# Fitting a helical minibinder to a DUF2294 protein

The starting design is an 87-residue minibinder that opens with a run of aspartates, followed by two helices joined by a short loop. It has no reliable position on its target, a DUF2294 family protein from a Solirubrobacterales bacterium. All structures and shifts in binding described here come from computation, not from experiment.

Target sequence, possibly one domain of the protein: MTTMREWSEEHPNHRVLDRELITTRTQIDPRVEQSPPAPSPVLEIANVMVHLYKDAFGRGPTRTRAQFAGPDTLVVLLEDMMTVPERRLVALGEHRRVRTHRLFLQLATEDAKRSEVERILERRVLASVTGTDPRHDLATEVFQLEPRPSGRLGGESV

Starting binder: DDDDDDDDDDDDDDERKERFARILMSFALFLLKLYEKSTDEEDKEAILELFKQSNKAFIKVFGKKNGKPLSVEEFKKKIEEIVEEKQ

In silico complex, binder last:
């Protein structure tokens, strides 16, 4: 039985005044593996996109949002995703080459991104568009989804 | 050939991949030129890092050129030969 309660004691008052510092999301907390509530699909998609970008470029964005724009369009915005070397090349005046290279790598990972979106949403991706703006440190992924019939069946056996 | 008649899932994919390979190779050659001209060690390190990222993504997408996938070692070796021969 391990307890990590060494934090809330240096304040003589507690009850309400314990500012639980959100110092960390439990990265190596051994108790994290309790079954978390099912994450929202958009949160899971955002997390997967961060990982795919880390794998492709060595660094993932620090801010990522996924949101539906209407029932059948998913928009993912990825911010602060340029690596230090890419920023240096932009500073050397090579932003067009960096953008072209980045865009093609984003296109090259299209199948992986599509597969993860389809897995998480349990809907097919009919089309996808990717874009990047290295000067403003921004990328976007847009997915057009198969329209959802009303009355889905659990298990979706065809 | 950009009509919506085609499904663009056969020949379009191969042509896209080949265009991709040419653009990535052009980028790699540019990085090599920039590396050789650079005297700043931080710039050289940044260029090498981008070169490694480009290689990794290139191998992931195009590593099976002509029906056989290239190993990571073979692709790195080929790029390093270009670096040492072309300057």
């Amino acid at each position: 039985m391990t307890t990590m309660r060494e934090w809330s004691e240096e304040h003589p008052n507690h009850r309400v005044l314990d500012r639980e510092l959100i110092t960390t999301r439990t990265q190596i907390d051994p108790r994290v593996e309790q079954s978390p509530p099912a994450p929202s699909p958009v949160l899971e998609i955002a997390n997967v996109m961060v990982h795919l970008y880390k794998d492709a470029f060595g660094r993932g964005p620090t801010r990522t949002r996924a949101q539906f724009a209407g029932p059948d369009t998913l928009v993912v915005l990825l911010e602060d995703m340029m690596t230090v070397p890419e920023r240096r090349l932009v500073a050397l005046g090579e932003h067009r080459r960096v953008r072209t290279h980045r865009l093609f790598l984003q296109l090259a990972t299209e199948d992986a991104k599509r597969s993860e979106v389809e897995r998480i949403l349990e809907r097919r991706v009919l089309a996808s568009v990717t874009g990047t703006d290295p000067r403003h440190d921004l990328a976007t992924e847009v997915f057009q989804l198969e329209p959802r019939p009303s009355g889905r069946l659990g298990g979706e056996s065809v | 050939d950009d009509d919506d008649d085609d499904d663009d899932d056969d020949d379009d994919d191969d042509e896209r991949k080949e265009r991709f390979a040419r653009i990535l190779m052009s980028f790699a050659l540019f990085l090599l030129k920039l590396y050789e001209k650079s005297t700043d060690e931080e710039d050289k390190e940044a260029i090498l890092e981008l070169f490694k990222q480009s290689n990794k993504a290139f191998i992931k997408v195009f590593g099976k050129k002509n029906g056989k996938p290239l190993s990571v070692e073979e692709f790195k070796k080929k790029i390093e030969e270009i670096v040492e021969e072309k300057q």

Each mutant is built on and compared with the reference, the best design so far. Changes are always in the binder.

## Along the two helices

The first mutant combines Phe30Tyr in helix 1 with Gln53Leu in helix 2. Neither original residue has a dependable partner on the target. Computed binding goes down, and the placement stays uncertain. One change adds a hydroxyl and the other removes a polar amide, but their effects cannot be separated.

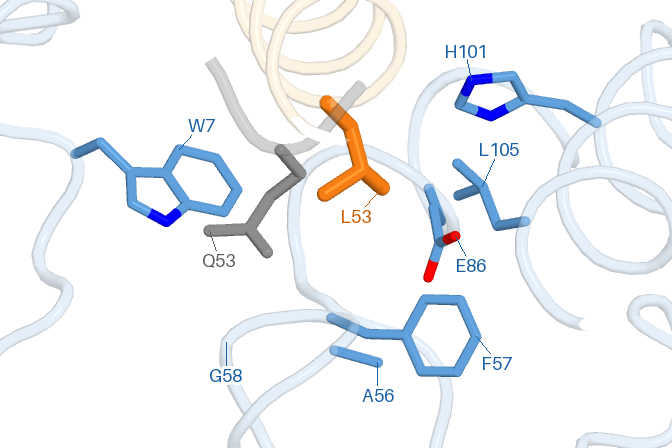
Gln53Leu near target Phe57, Glu86 and His101, with the old side chain in gray, the new one in orange and target residues in blue. Dashes in these pictures mark polar contacts in a single prediction; some don't hold up in repeat predictions, and the text doesn't count them.

Ser54Tyr replaces a small helix 2 residue, also without defined contacts, with a large aromatic one. Computed binding drops. The binder remains unsettled, so poor accommodation of the ring is only a guess.

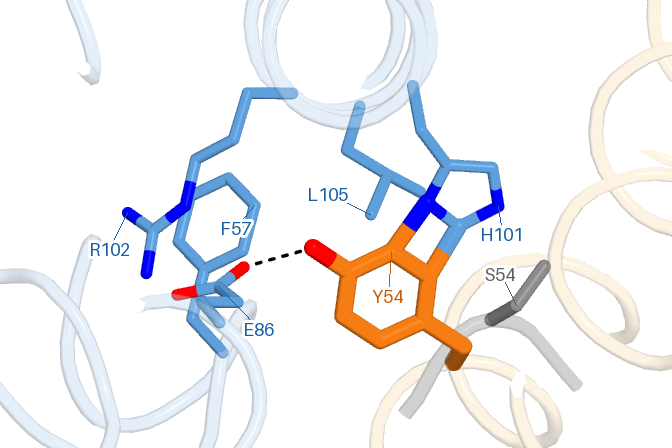
Ser54Tyr with target Glu86, His101 and Leu105.

Ala46Leu and Ala57Met enlarge two helix 2 alanines whose partners are unknown. Computed binding stays about level, and the reference is kept. The extra hydrophobic surface does not yield a trustworthy docking position.

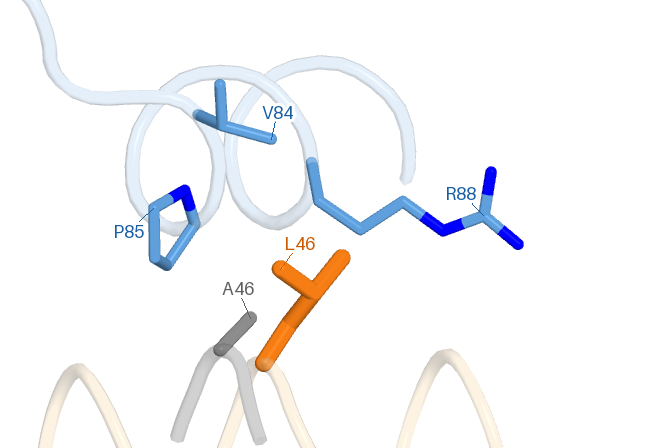
Ala46Leu beside target Val84, Pro85 and Arg88.

Gln53Leu returns with Ala57Asp, again at positions with no established contacts. This pair lowers computed binding and leaves the pose unresolved. Both mutants carrying Leu53 have fallen, though each has a second change that could be responsible.

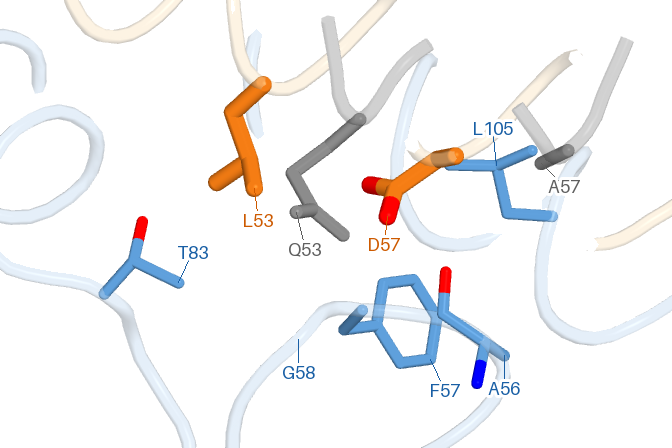
Gln53Leu and Ala57Asp with target Phe57, Thr83 and Leu105.

On helix 1, Phe27Ser trades an aromatic ring, not yet placed against the target, for a small polar group. Computed binding goes down. No clear pose emerges, but the ring may be needed for packing within the binder or against the target.

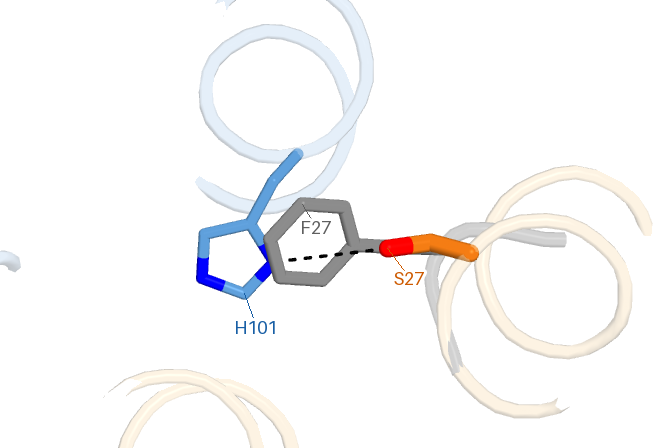
Phe27Ser near target His101, with the old binder overlaid on the new pose.

The next mutant carries Asp40Pro in the connecting loop, plus Glu49Asp and Ser54Ile in helix 2. None of the old residues has a reliable contact. Down goes computed binding, with the placement still in doubt. Aspartate and isoleucine can both be awkward in a helix, but no single cause stands out.

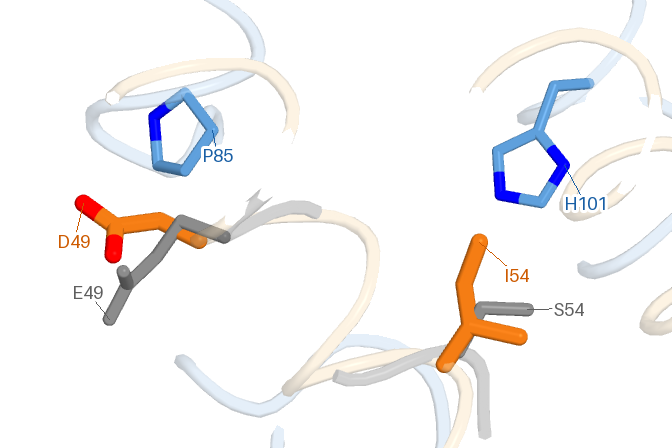
Ser54Ile and Glu49Asp with target Pro85 and His101, the old binder overlaid on the new pose.

Phe30Trp and Ser54Ala enlarge a ring on helix 1 and remove a hydroxyl on helix 2, both without known partners. Computed binding falls, and there are no dependable contacts to explain why.

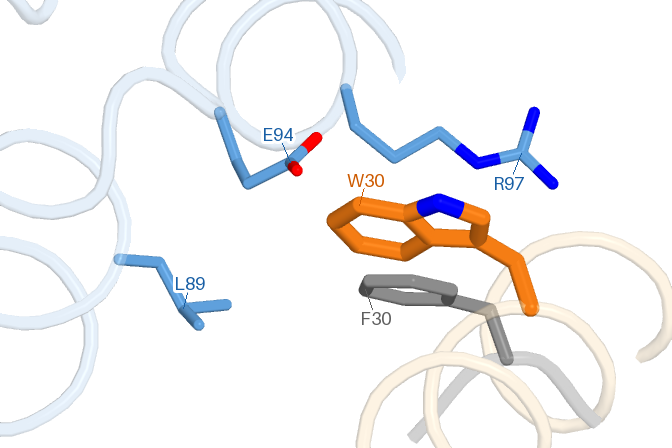
Phe30Trp with target Leu89, Glu94 and Arg97.

Phe20Tyr joins Phe27Ser, altering two helix 1 rings whose contacts are undefined. The result is lower computed binding and another uncertain pose. That agrees with Phe27Ser alone and says little about Tyr20.

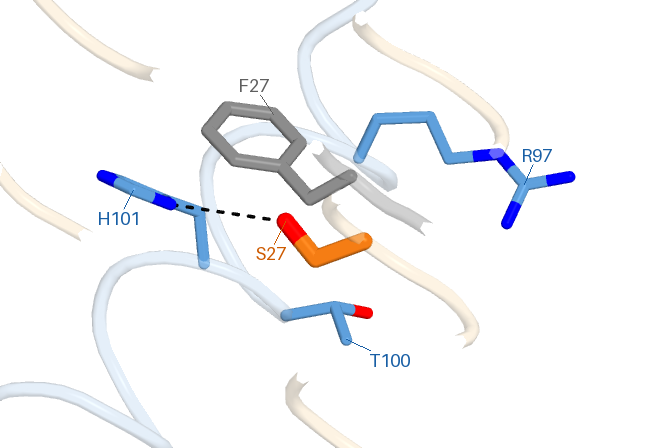
Phe27Ser with target Arg97, Thr100 and His101.

## Helix 2 and the loop beyond it

Leu48Ile alters the branching of a helix 2 side chain, while Asn66Lys adds a positive charge to the following loop. Neither old residue has an identifiable target partner. Computed binding goes up, and this mutant becomes the reference.

The binder now takes a defined position, yet neither Ile48 nor Lys66 keeps a lasting contact with the target. The benefit may come indirectly, through the binder's own fold, and could belong to either change.

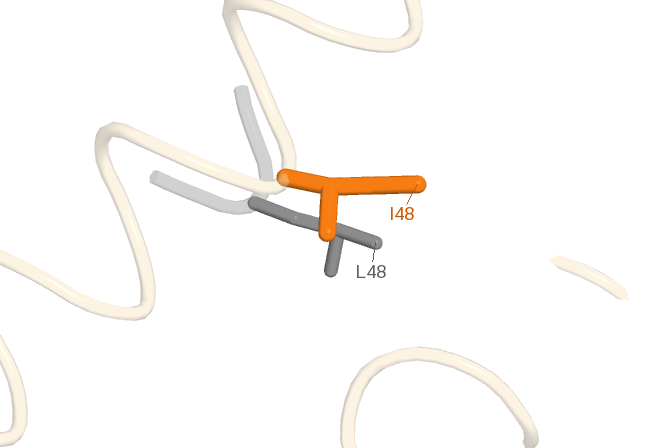
Leu48Ile, with no target residue near enough to be shown.

## The face toward Arg97 and His101

Phe30Trp and Ser54Ala are tried on this new reference. Binder Phe30 rests against target Leu89, Glu94 and Arg97, and binder Ser54 hydrogen-bonds to target His101. Computed binding goes down sharply, and the defined pose is lost. Alanine cannot make that side-chain hydrogen bond, and tryptophan may be too bulky for the site, so either could contribute.

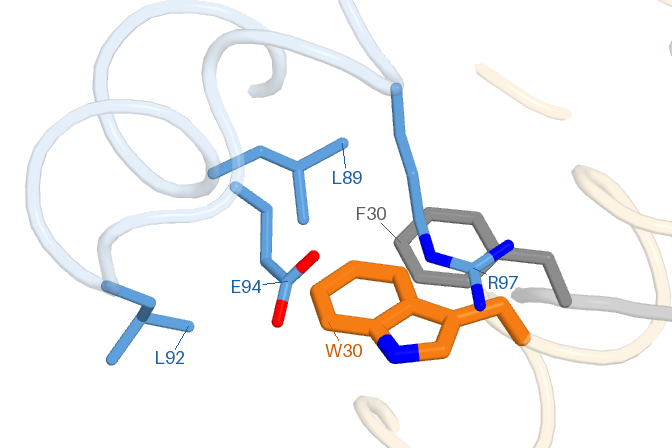
Phe30Trp among target Leu89, Leu92, Glu94 and Arg97.

## The loop after helix 2

Lys68Pro changes a loop residue that has no persistent contact with the target. Computed binding rises by a large margin, making this the reference.

Pro68 has no stable target contact either, but binder Arg16, far away in sequence, gains a hydrogen bond to the backbone of target Ala108. Proline restricts backbone motion, so it may steady the loop and help the helices sit properly. As a lone change, it can take the credit, although the mechanism is an inference.

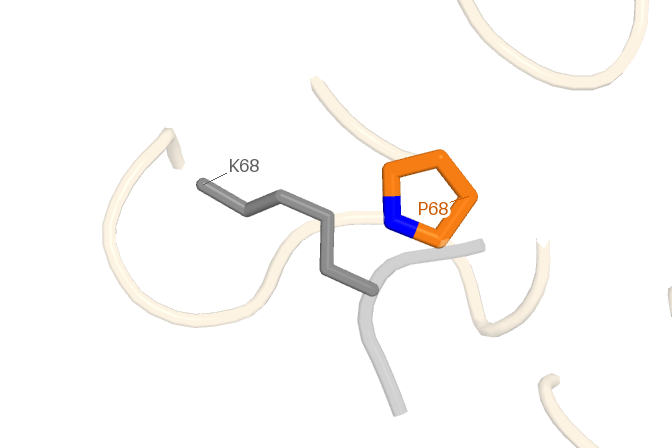
Lys68Pro, with no target residue within drawing range.

## Side chains facing the target's helices

Leu24Tyr puts a ring on helix 1, where the leucine only grazes target His101. Computed binding declines. Tyr24 does settle against target Phe104, but binder Leu34 loses its packing with target Glu94. The larger side chain may nudge the helix, gaining contact in one place at a cost farther along.

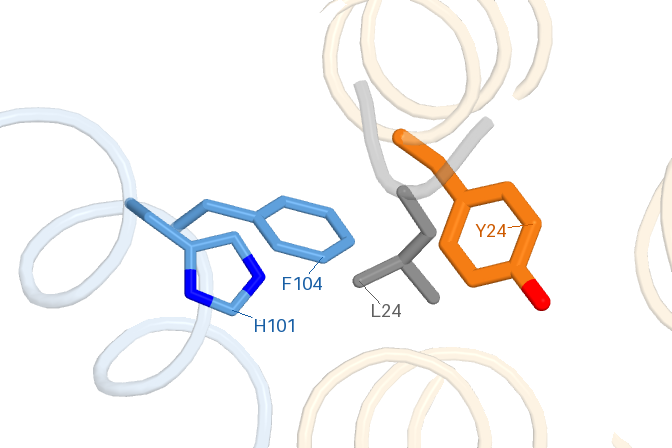
Leu24Tyr beside target His101 and Phe104.

Asp6Pro, Leu24Val and Leu50Val arrive together. Asp6, in the acidic leading stretch, has no regular target partner. Leu24 brushes target His101, and Leu50 in helix 2 lies against target Glu86 and Leu89. Computed binding goes up, and the reference takes on all three changes.

Pro6 forms no lasting contact, and Val24 still only brushes His101. Val50 keeps the leucine's partners and adds target Pro85. A shorter side chain may let helix 2 nestle closer, but the gain belongs to the trio as a whole.

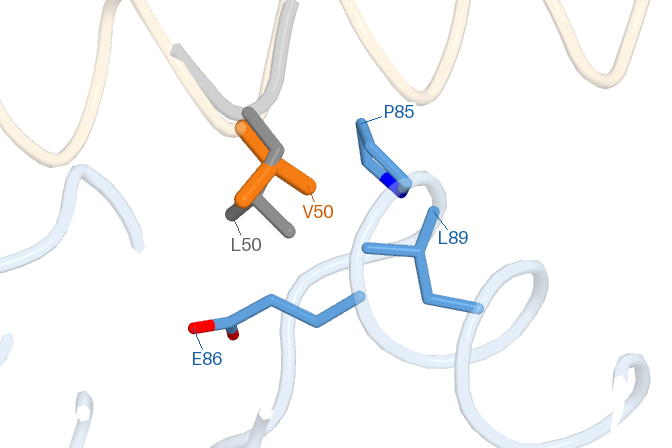
Leu50Val against target Pro85, Glu86 and Leu89.

Next come Phe30Trp, Gln53Thr and Ser54Ala. In the reference, Phe30 leans on target Glu94 and Arg97, Gln53 both packs against and hydrogen-bonds to target Thr83, and Ser54 bonds to target His101. Computed binding drops steeply.

Trp30 keeps the old ring's partners, reaches target Leu89 and hydrogen-bonds to Glu94, while binder Leu34 loses contact with Leu89. Thr53 gives up Thr83 and merely skims target Phe57, and Ala54 only lightly meets target His101 and Leu105. The tryptophan's additions apparently do not make up for these losses.

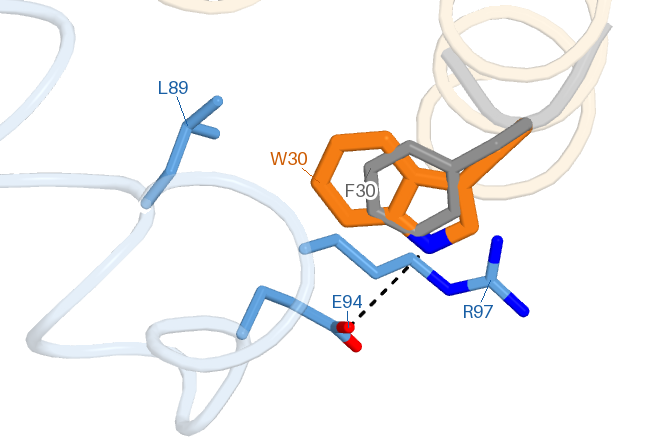
Phe30Trp alongside target Leu89, Glu94 and Arg97.

Another mutant takes just Phe30Trp and Ser54Ala, again replacing the ring against target Glu94 and Arg97 and the hydroxyl bonded to His101. Computed binding goes down, though less steeply.

Trp30 again adds Leu89 as binder Leu34 loses it, this time without the bond to Glu94, and Ala54 makes only faint contact with His101. This mutant differs from the previous one solely in keeping Gln53, which suggests that glutamine's reach to Thr83 matters. Phe30Trp and Ser54Ala are never tested apart, so their shares of the loss remain unknown.

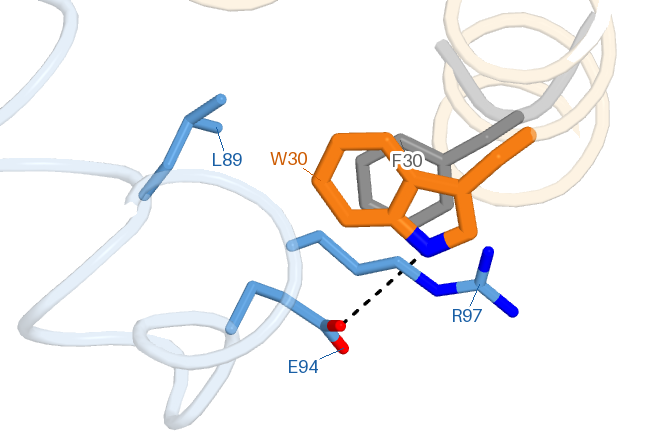
Phe30Trp and the neighboring target residues Leu89, Glu94 and Arg97.

## The assembled interface

The best design carries Asp6Pro, Leu24Val, Leu48Ile, Leu50Val, Asn66Lys and Lys68Pro. Its computed binding is far above that of the start, and its interface is modelled with confidence.

Final binder: DDDDDPDDDDDDDDERKERFARIVMSFALFLLKLYEKSTDEEDKEAIIEVFKQSNKAFIKVFGKKKGPPLSVEEFKKKIEEIVEEKQ

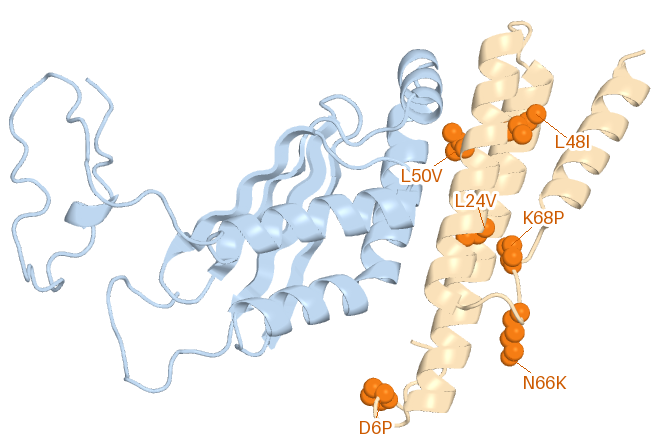
The whole final complex, with the target in pale blue, the binder in pale orange and side chains that differ from the start as orange spheres.

## What this target wants

The predictions favor two helices laid against a mostly helical site. On binder helix 1, hydrophobic side chains carry the packing: Phe20 and Ile23 on target Phe104, Phe27 on Arg97 and His101, Phe30 on Glu94 and Arg97, and Leu34 on Leu89 and Glu94. Binder Arg16 supplies a hydrogen bond to the backbone of target Ala108.

On helix 2, the modelled interface uses compact nonpolar residues, with Ala46 and Val50 near target Pro85, Ala57 on Leu105 and Val61 on Ala108. Between them, it favors a long polar side chain at 53 for target Thr83 and a small hydroxyl at 54 for His101. Opposite charges complete the site: binder Asp40, Glu42 and Asp43 pair with target Arg88, and binder Lys60 with target Asp55.

The predictions argue against tyrosine at 24 or 54, serine at 27, shortening Gln53 to threonine, and combining Trp30 with Ala54. They also reward attention to residues outside the interface, above all proline at 68, which raises computed binding without holding on to the target itself.